A tryptophan in a surface loop, surrounded by polar and charged neighbors, is the landmark of this site on mll1393, an uncharacterized isomerase from Mesorhizobium japonicum. The binder is a nanobody. All structures and binding outcomes here are computational estimates, and none has been measured.

Target sequence: MQTRNYLLYDVFTTERLAGNPLAVVLDCKGLDTIAMQAIAREFNLSETVFVLPPDNPKHKNRIRIFTPDYEMPFAGHPTVGSAIALAELAGESGAGIFVLEENIGPVRCAVSRHDGAAFAEFDLAKLPEPLQLEADPQAIGAALGLAPHEIGFENHRVAFWSAGVPYVTIPVANLEAAGRIRLDNQAWSELAPRKSEWAFASPYVYCRETVNHESAFHVRMIVPGTPSYEDPATGSAAAAFAGAIMHFDAPTDGISQLWIEQGLEMGRPSRIRLELTVQGGKLASARIGGHAVKVADGKLFI

Starting nanobody: ELQLVESGGGLVQAGGSLTVSCAASGFKFSRYAMGWSRQAPGKERELVAGISSGGSTYYADTVKGRFTISRDNAKNTLYLQMNSLKPEDTAMYYCARDDYGRYDYPKFGYWGQGTQVTVSG

This is the structural model for those sequences.
Amino acid sequence: MQTRNYLLYDVFTTERLAGNPLAVVLDCKGLDTIAMQAIAREFNLSETVFVLPPDNPKHKNRIRIFTPDYEMPFAGHPTVGSAIALAELAGESGAGIFVLEENIGPVRCAVSRHDGAAFAEFDLAKLPEPLQLEADPQAIGAALGLAPHEIGFENHRVAFWSAGVPYVTIPVANLEAAGRIRLDNQAWSELAPRKSEWAFASPYVYCRETVNHESAFHVRMIVPGTPSYEDPATGSAAAAFAGAIMHFDAPTDGISQLWIEQGLEMGRPSRIRLELTVQGGKLASARIGGHAVKVADGKLFI
Amino acid sequence: ELQLVESGGGLVQAGGSLTVSCAASGFKFSRYAMGWSRQAPGKERELVAGISSGGSTYYADTVKGRFTISRDNAKNTLYLQMNSLKPEDTAMYYCARDDYGRYDYPKFGYWGQGTQVTVSG
Repeated sequence: MQTRNYLLYDVFTTERLAGNPLAVVLDCKGLDTIAMQAIAREFNLSETVFVLPPDNPKHKNRIRIFTPDYEMPFAGHPTVGSAIALAELAGESGAGIFVLEENIGPVRCAVSRHDGAAFAEFDLAKLPEPLQLEADPQAIGAALGLAPHEIGFENHRVAFWSAGVPYVTIPVANLEAAGRIRLDNQAWSELAPRKSEWAFASPYVYCRETVNHESAFHVRMIVPGTPSYEDPATGSAAAAFAGAIMHFDAPTDGISQLWIEQGLEMGRPSRIRLELTVQGGKLASARIGGHAVKVADGKLFI
Repeated sequence: ELQLVESGGGLVQAGGSLTVSCAASGFKFSRYAMGWSRQAPGKERELVAGISSGGSTYYADTVKGRFTISRDNAKNTLYLQMNSLKPEDTAMYYCARDDYGRYDYPKFGYWGQGTQVTVSG
């Protein structure tokens, strides 16, 4: 009988029982892909991470990331959560930089502490790019259960952005409008662009009004389906949203750090930090980051 | 109203071939990835094959090389050609719509009522 230790973390939160949960299975040399997939199904979380020795001895570790149904080449909250979990296992007490090997390639992670809680961030491998959207704000509003005048604020308009995974970024008037959205999947299927050959792009709803004074934006991300479901914290959507922020807000040159709140309506409050480095009016680089907190640990008997 | 209606099931001898089809209505078929699942007696439903809106395909290892999924968007019809059938292919075959798919993998969210395929021998 073989055993593996695992950790359970909540990512994009300083508080337990919030954020986006992540299982981290340790010492996974000797597990084959079938076993990893079965363990990920057993956990039945958005993603489960499997920690392996690195191929390059100068790197921290290799990680493999699985949903209950398939393996992913990279994902945001698993990277943040893994970076923090591995640093804490090593007994780190200060700032550190290391590389996690992922199927997409090496990912450089910075780990630190902010306000007594562990924090990690990584550079975006790809900056957001605009995509063509034949958008009708009345149709978008109807698909979300909102009136046309509730779509947009200031100069912000519906757009389509990708930093790897594309999202339809949808400004709404305020928190009250954001709280009332209800996705009509049939209507969405008639107007939505695709994020891949296998899926429609998801709506990423945002407004300037926030619940937490430290947040720059309040957001919701709904995965279309029957039924649809809401994600508590979506790193890839925040990455795409950086394009909308650059386009509509045009932040001044220098480094800006923005907190984006998500998951509040579904009862898993989360916060994602977006760092933008602007040079000559253009986005030069960006980082996605957040906190994570350990919730549990245990042993798998496999 | 949204409907997936399977047909073409039946009894076939081991080593034989069969095509099942699925007529779709009530949604824009060409915009969805589609696929087939099956459920044998006493077993859990399993993914058999998927086809994206653009024609990319996915097959479970147990059927790869023997089964071919296809679609006709003009007729709103999904097909599964099953060759070299084995008794373990005996199952209820369900047409499915891919509501939750991510990246390069289907994840079905809506199924028809199914068509029975029985492989004797």

Numbering is sequential along each chain and follows no antibody scheme. At the start, the binder's Ala33, Ser52, Tyr58 and Pro106 gather around that tryptophan, target Trp198. Of the three binding loops, CDR1 also meets target Ser189 and Glu190, CDR2 meets target Glu197, and CDR3 reaches target Asp69 and Thr226. Each trial modifies the running best, initially this nanobody.

What does asparagine in place of Asp99 do in CDR3? Computed binding holds level, so the starting design stays. The aspartate hydrogen-bonds to target Thr226, whereas asparagine only grazes that residue and Gly225. New CDR1 hydrogen bonds to target Glu190 may offset the loss.

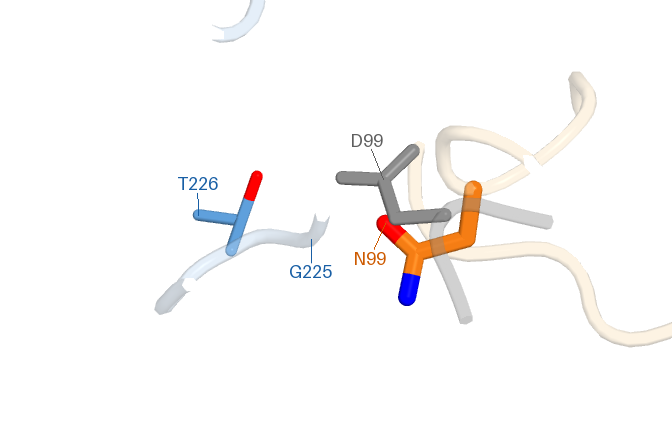
Asparagine (new, orange) in place of Asp99 (old, gray), with target Gly225 and Thr226 in blue. These views use one predicted model apiece and draw its polar contacts as dashes; only those that persist from model to model count as bonds in the text.

What about histidine in place of Gly54, leucine in place of Arg97 and glutamine in place of Tyr100? Computed binding goes up, and this becomes the running best. His54 only brushes the target, and Leu97 makes no lasting contact. Gln100 gives up the tyrosine's packing on target Gly225 through Pro227 but keeps its hydrogen bond to the Thr226 backbone. Meanwhile, the binder's backbone at Asp99 and Gly101 gains hydrogen bonds to target Asn185, Thr226 and Phe200. A better-seated CDR3 may explain the gain, though no single replacement can be credited.

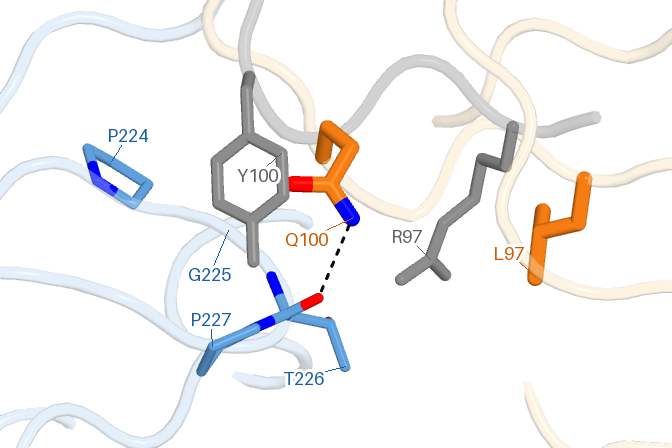
Glutamine in place of Tyr100 and leucine in place of Arg97, with target Pro224 through Pro227.

How does the design fare with threonine in place of Lys28 and glycine in place of His54? There is little change in computed binding, and neither is kept. Threonine trades the lysine's packing on target Glu190 for a side-chain hydrogen bond, perhaps an even exchange, while position 54 loses only faint contacts.

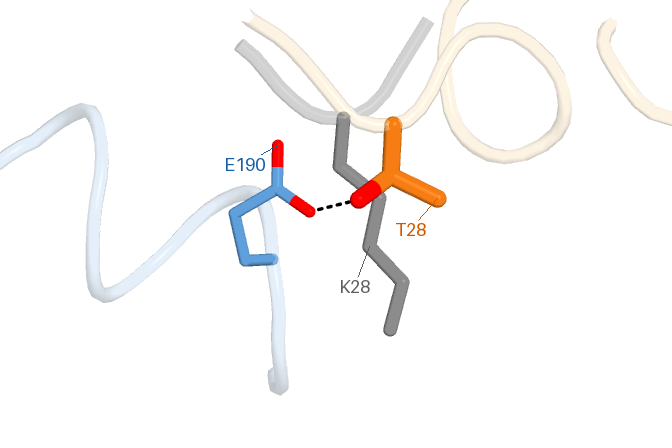
Threonine in place of Lys28, with target Glu190.

What if threonine in place of Lys28 accompanies asparagine in place of Asp99? Computed binding is about the same, leaving the running best unchanged. Thr28 again hydrogen-bonds to target Glu190. Position 99 here bonds to target Asn185 and Thr226 through its backbone, which may be why asparagine serves about as well.

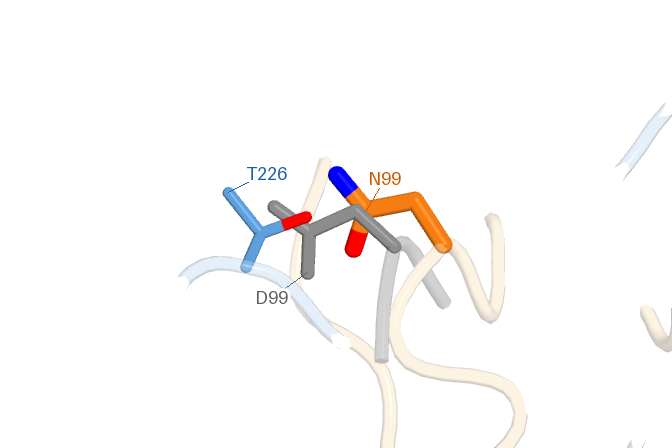
Asparagine in place of Asp99, with target Thr226.

What comes of asparagine in place of Tyr32, tyrosine in place of Gly101 and valine in place of Pro106? Computed binding goes down sharply, and the set is dropped. No reliable bound arrangement emerges, so only the old contacts offer clues. Tyr32 lies against target Ser189 and Glu190, Pro106 rests on target Trp198, and Gly101 bonds backbone to backbone with target Phe200. So close an approach may leave no room for a ring, but any of the replacements could be responsible.

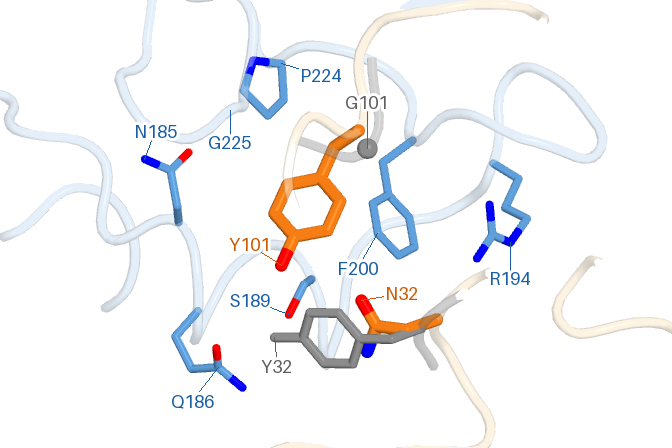
Tyrosine in place of Gly101 and asparagine in place of Tyr32, with target residues including Ser189 and Phe200.

What happens with alanine in place of Gly50, arginine in place of Leu97 and tyrosine in place of Gln100? Computed binding goes up by a wide margin, and all three carry forward. Alanine's methyl group reaches target Trp198, where glycine has no stable contact. The restored tyrosine lies against target Asn185, Gln186, Gly225 and Thr226, while Arg97, like leucine, finds no steady partner on the target. Added packing plausibly helps, although the trial cannot separate the contributions.

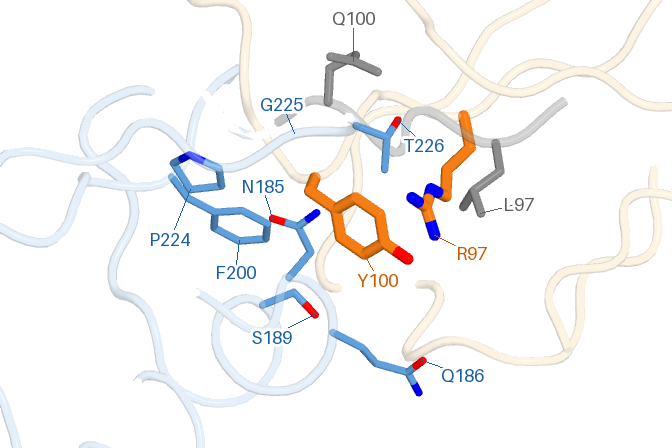
Tyrosine in place of Gln100 and arginine in place of Leu97, with target residues including Asn185, Gln186 and Thr226.

How about aspartate in place of Ser53, tryptophan in place of Gly101 and arginine in place of Tyr103? Computed binding goes far down, so the running best stands. The variant cannot be placed with confidence. In the running best, Ser53 hydrogen-bonds to target Arg194, Gly101 pairs with the backbone of target Phe200, and Tyr103 only skims the surface. Crowding at position 101 is again a reasonable but unproven explanation.

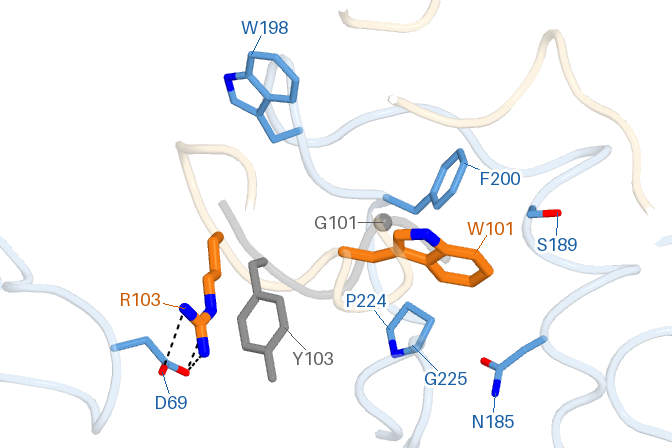
Tryptophan in place of Gly101 and arginine in place of Tyr103, with target residues including Asp69, Trp198 and Phe200.

What follows from glutamine in place of Tyr100 and leucine in place of Asp104? The pair sends computed binding steeply down and is discarded. The model finds no convincing way for it to dock. Glutamine removes the ring packed near target Asn185, and leucine cannot reproduce the aspartate's hydrogen bond to target Ser196. Because an earlier running best carries Gln100, suspicion leans toward Leu104 or the combination.

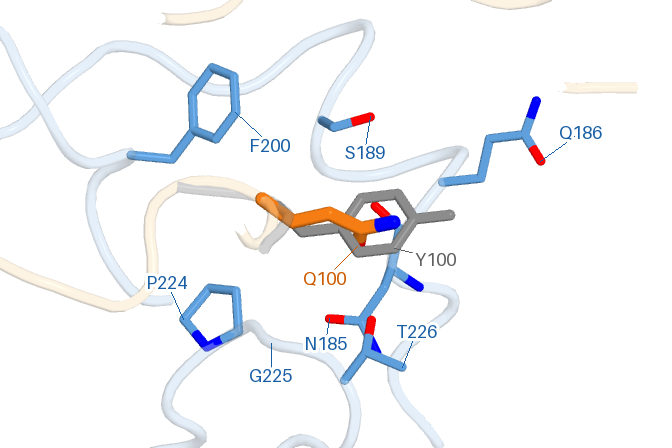
Glutamine in place of Tyr100, with target residues including Asn185, Gln186 and Thr226.

What is the effect of glycine in place of Ala50, glycine in place of His54 and glutamine in place of Gly109? Computed binding goes up slightly, making this the running best. Packing on target Trp198 and Glu197 fades to light contact at the new glycines, and Gln109 just reaches target Thr226. These contacts do not explain the gain.

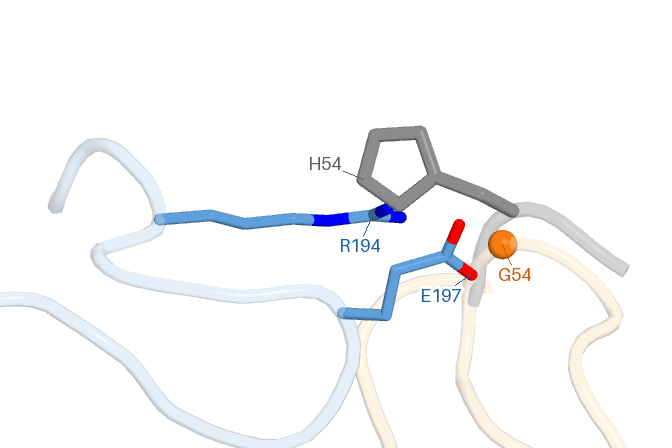
Glycine in place of His54, with target Arg194 and Glu197.

Where do methionine in place of Phe108 and aspartate in place of Gln109 lead? Computed binding probably goes down, and neither is adopted. Methionine grazes target Trp198 much as phenylalanine does, while Asp109 loses the faint contact with target Thr226. The binder's Lys107 also loses its salt bridge to target Asp69, a possible cause.

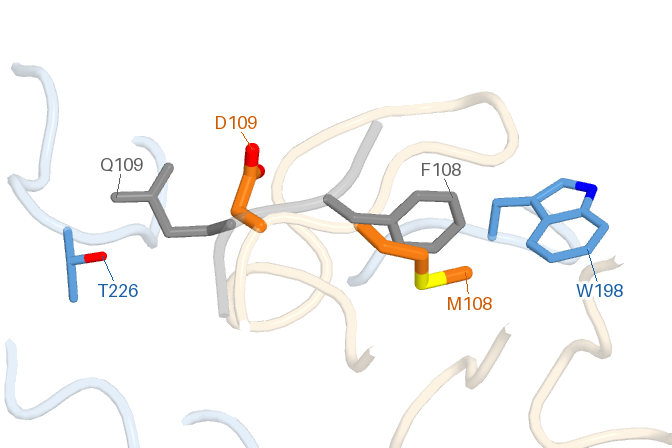
Methionine in place of Phe108 and aspartate in place of Gln109, with target Trp198 and Thr226.

What about threonine in place of Lys28, serine in place of Asp99 and aspartate in place of Gln109? Computed binding goes down, and the running best remains. Positions 28 and 109 change contacts as before. Ser99 still bonds to the backbone of target Thr226, but lacks the aspartate's further hydrogen bond to that residue and its packing on target Gly225. The shorter side chain may hold this loop less well.

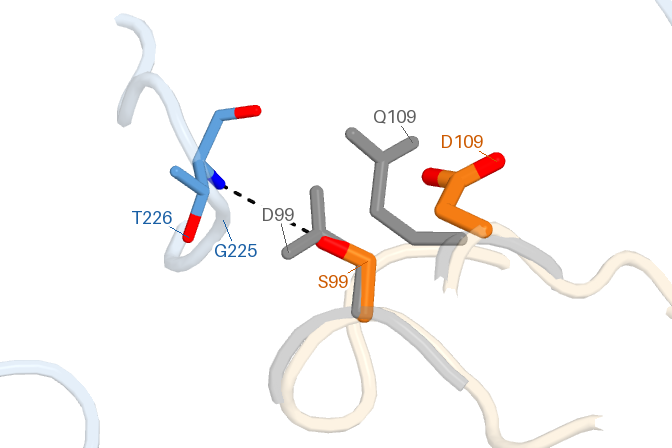
Serine in place of Asp99 and aspartate in place of Gln109, with target Gly225 and Thr226.

What does tyrosine in place of both Ser52 and Ser56 do? Computed binding goes down heavily, and the serines stay. Both hydrogen-bond to target Glu197, and Ser52 also nestles against target Trp198. Tyrosine carries its hydroxyl much farther out and probably cannot fit the same space. The variant's modelled position is too uncertain to interpret.

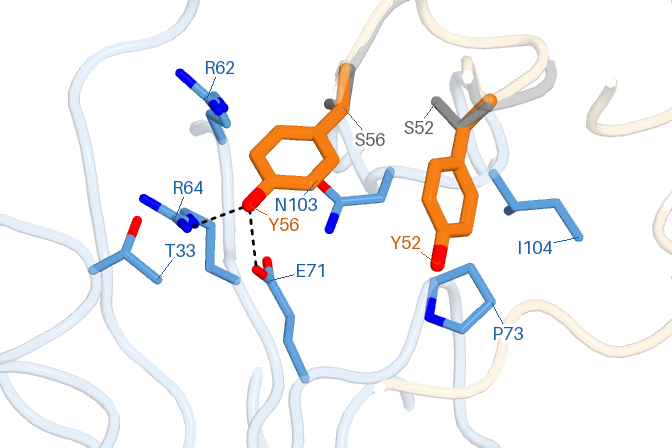
Tyrosine in place of Ser52 and Ser56, with the old binder laid onto the new pose and target residues including Arg62, Arg64 and Glu71.

How do threonine in place of Lys28, alanine in place of Gly50 and aspartate in place of Gln109 fare together? Computed binding hardly moves, so none carries forward. Thr28 bonds to target Glu190, Ala50 presses on target Trp198, and Asp109 loses touch with the target. The Ser99 trial shares Thr28 and Asp109, suggesting either that serine is costly there or that alanine compensates here.

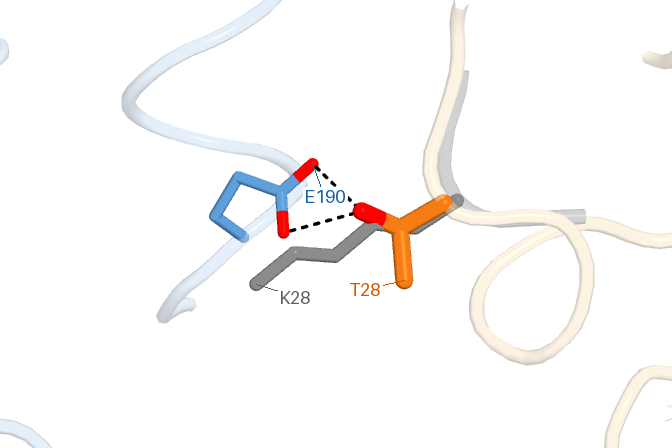
Threonine in place of Lys28, with target Glu190.

What results from isoleucine in place of both Arg31 and Asp98? Computed binding goes down a long way, and the pair is rejected. No dependable complex is predicted. Arg31 hydrogen-bonds to the backbone of target Ser189 and Ala192 and lies against target Glu190 and Phe200, while Asp98 scarcely meets target Trp198. Isoleucine lacks arginine's reach and side-chain donors, a likely cost, although Asp98 could also matter for loop shape.

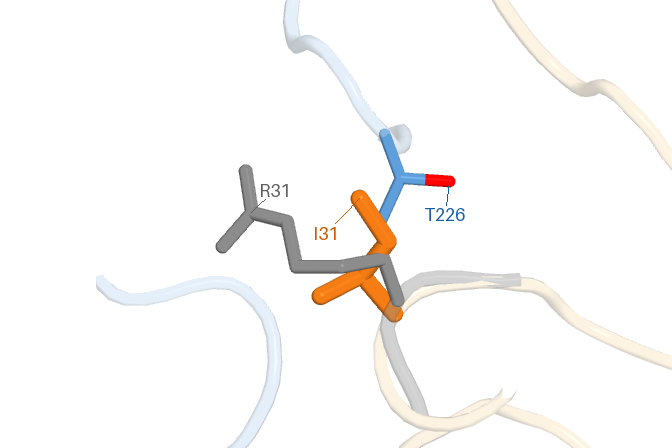
Isoleucine in place of Arg31, with target Thr226 and the old binder laid onto the new pose.

The overall best design is: ELQLVESGGGLVQAGGSLTVSCAASGFKFSRYAMGWSRQAPGKERELVAGISSGGSTYYADTVKGRFTISRDNAKNTLYLQMNSLKPEDTAMYYCARDDYGRYDYPKFQYWGQGTQVTVSG

Its computed binding is far above that of the start, yet after the reversions it differs only by glutamine in place of Gly109. That residue's light contact with target Thr226 hardly accounts for the gain. An indirect effect on how CDR3 settles is plausible, since the binder's Gly101, Arg102, Asp104 and Tyr110 all make hydrogen bonds absent at the start.

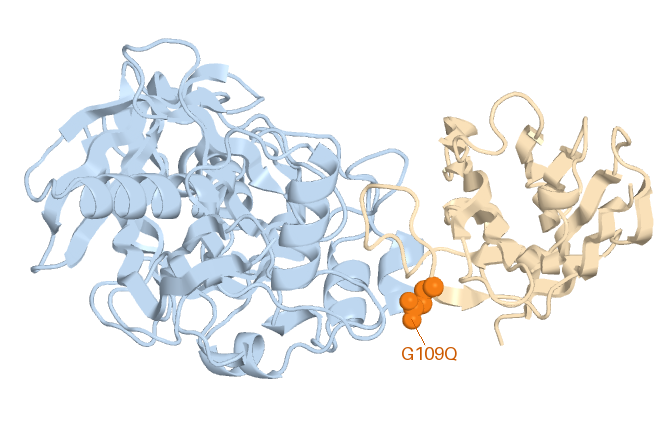
The whole final complex, with the target pale blue, the binder pale orange and glutamine in place of Gly109 as orange spheres.

The predictions favor a binder that surrounds target Trp198 with compact side chains, namely Ala33, Ser52 and Pro106, and meets the neighboring polar groups with matching partners. In CDR1, that means the long donor Arg31 and aromatic Tyr32 around target Ser189. In CDR2, it means small hydroxyl side chains at 52, 53 and 56 for target Glu197 and Arg194.

In CDR3, they favor Asp99 bonding to target Thr226, the Tyr100 ring against target Asn185 and Gln186, and Gly101 close to target Phe200. Asp104 suits target Ser196, Tyr105 and positively charged Lys107 suit target Asp69, and glutamine is preferred to glycine at 109. Binder positions 28, 50 and 54 appear more forgiving. The changes to avoid, although each was tested only in combination, are bulky rings at 52, 56 or 101 and nonpolar replacements for Arg31 or Asp104.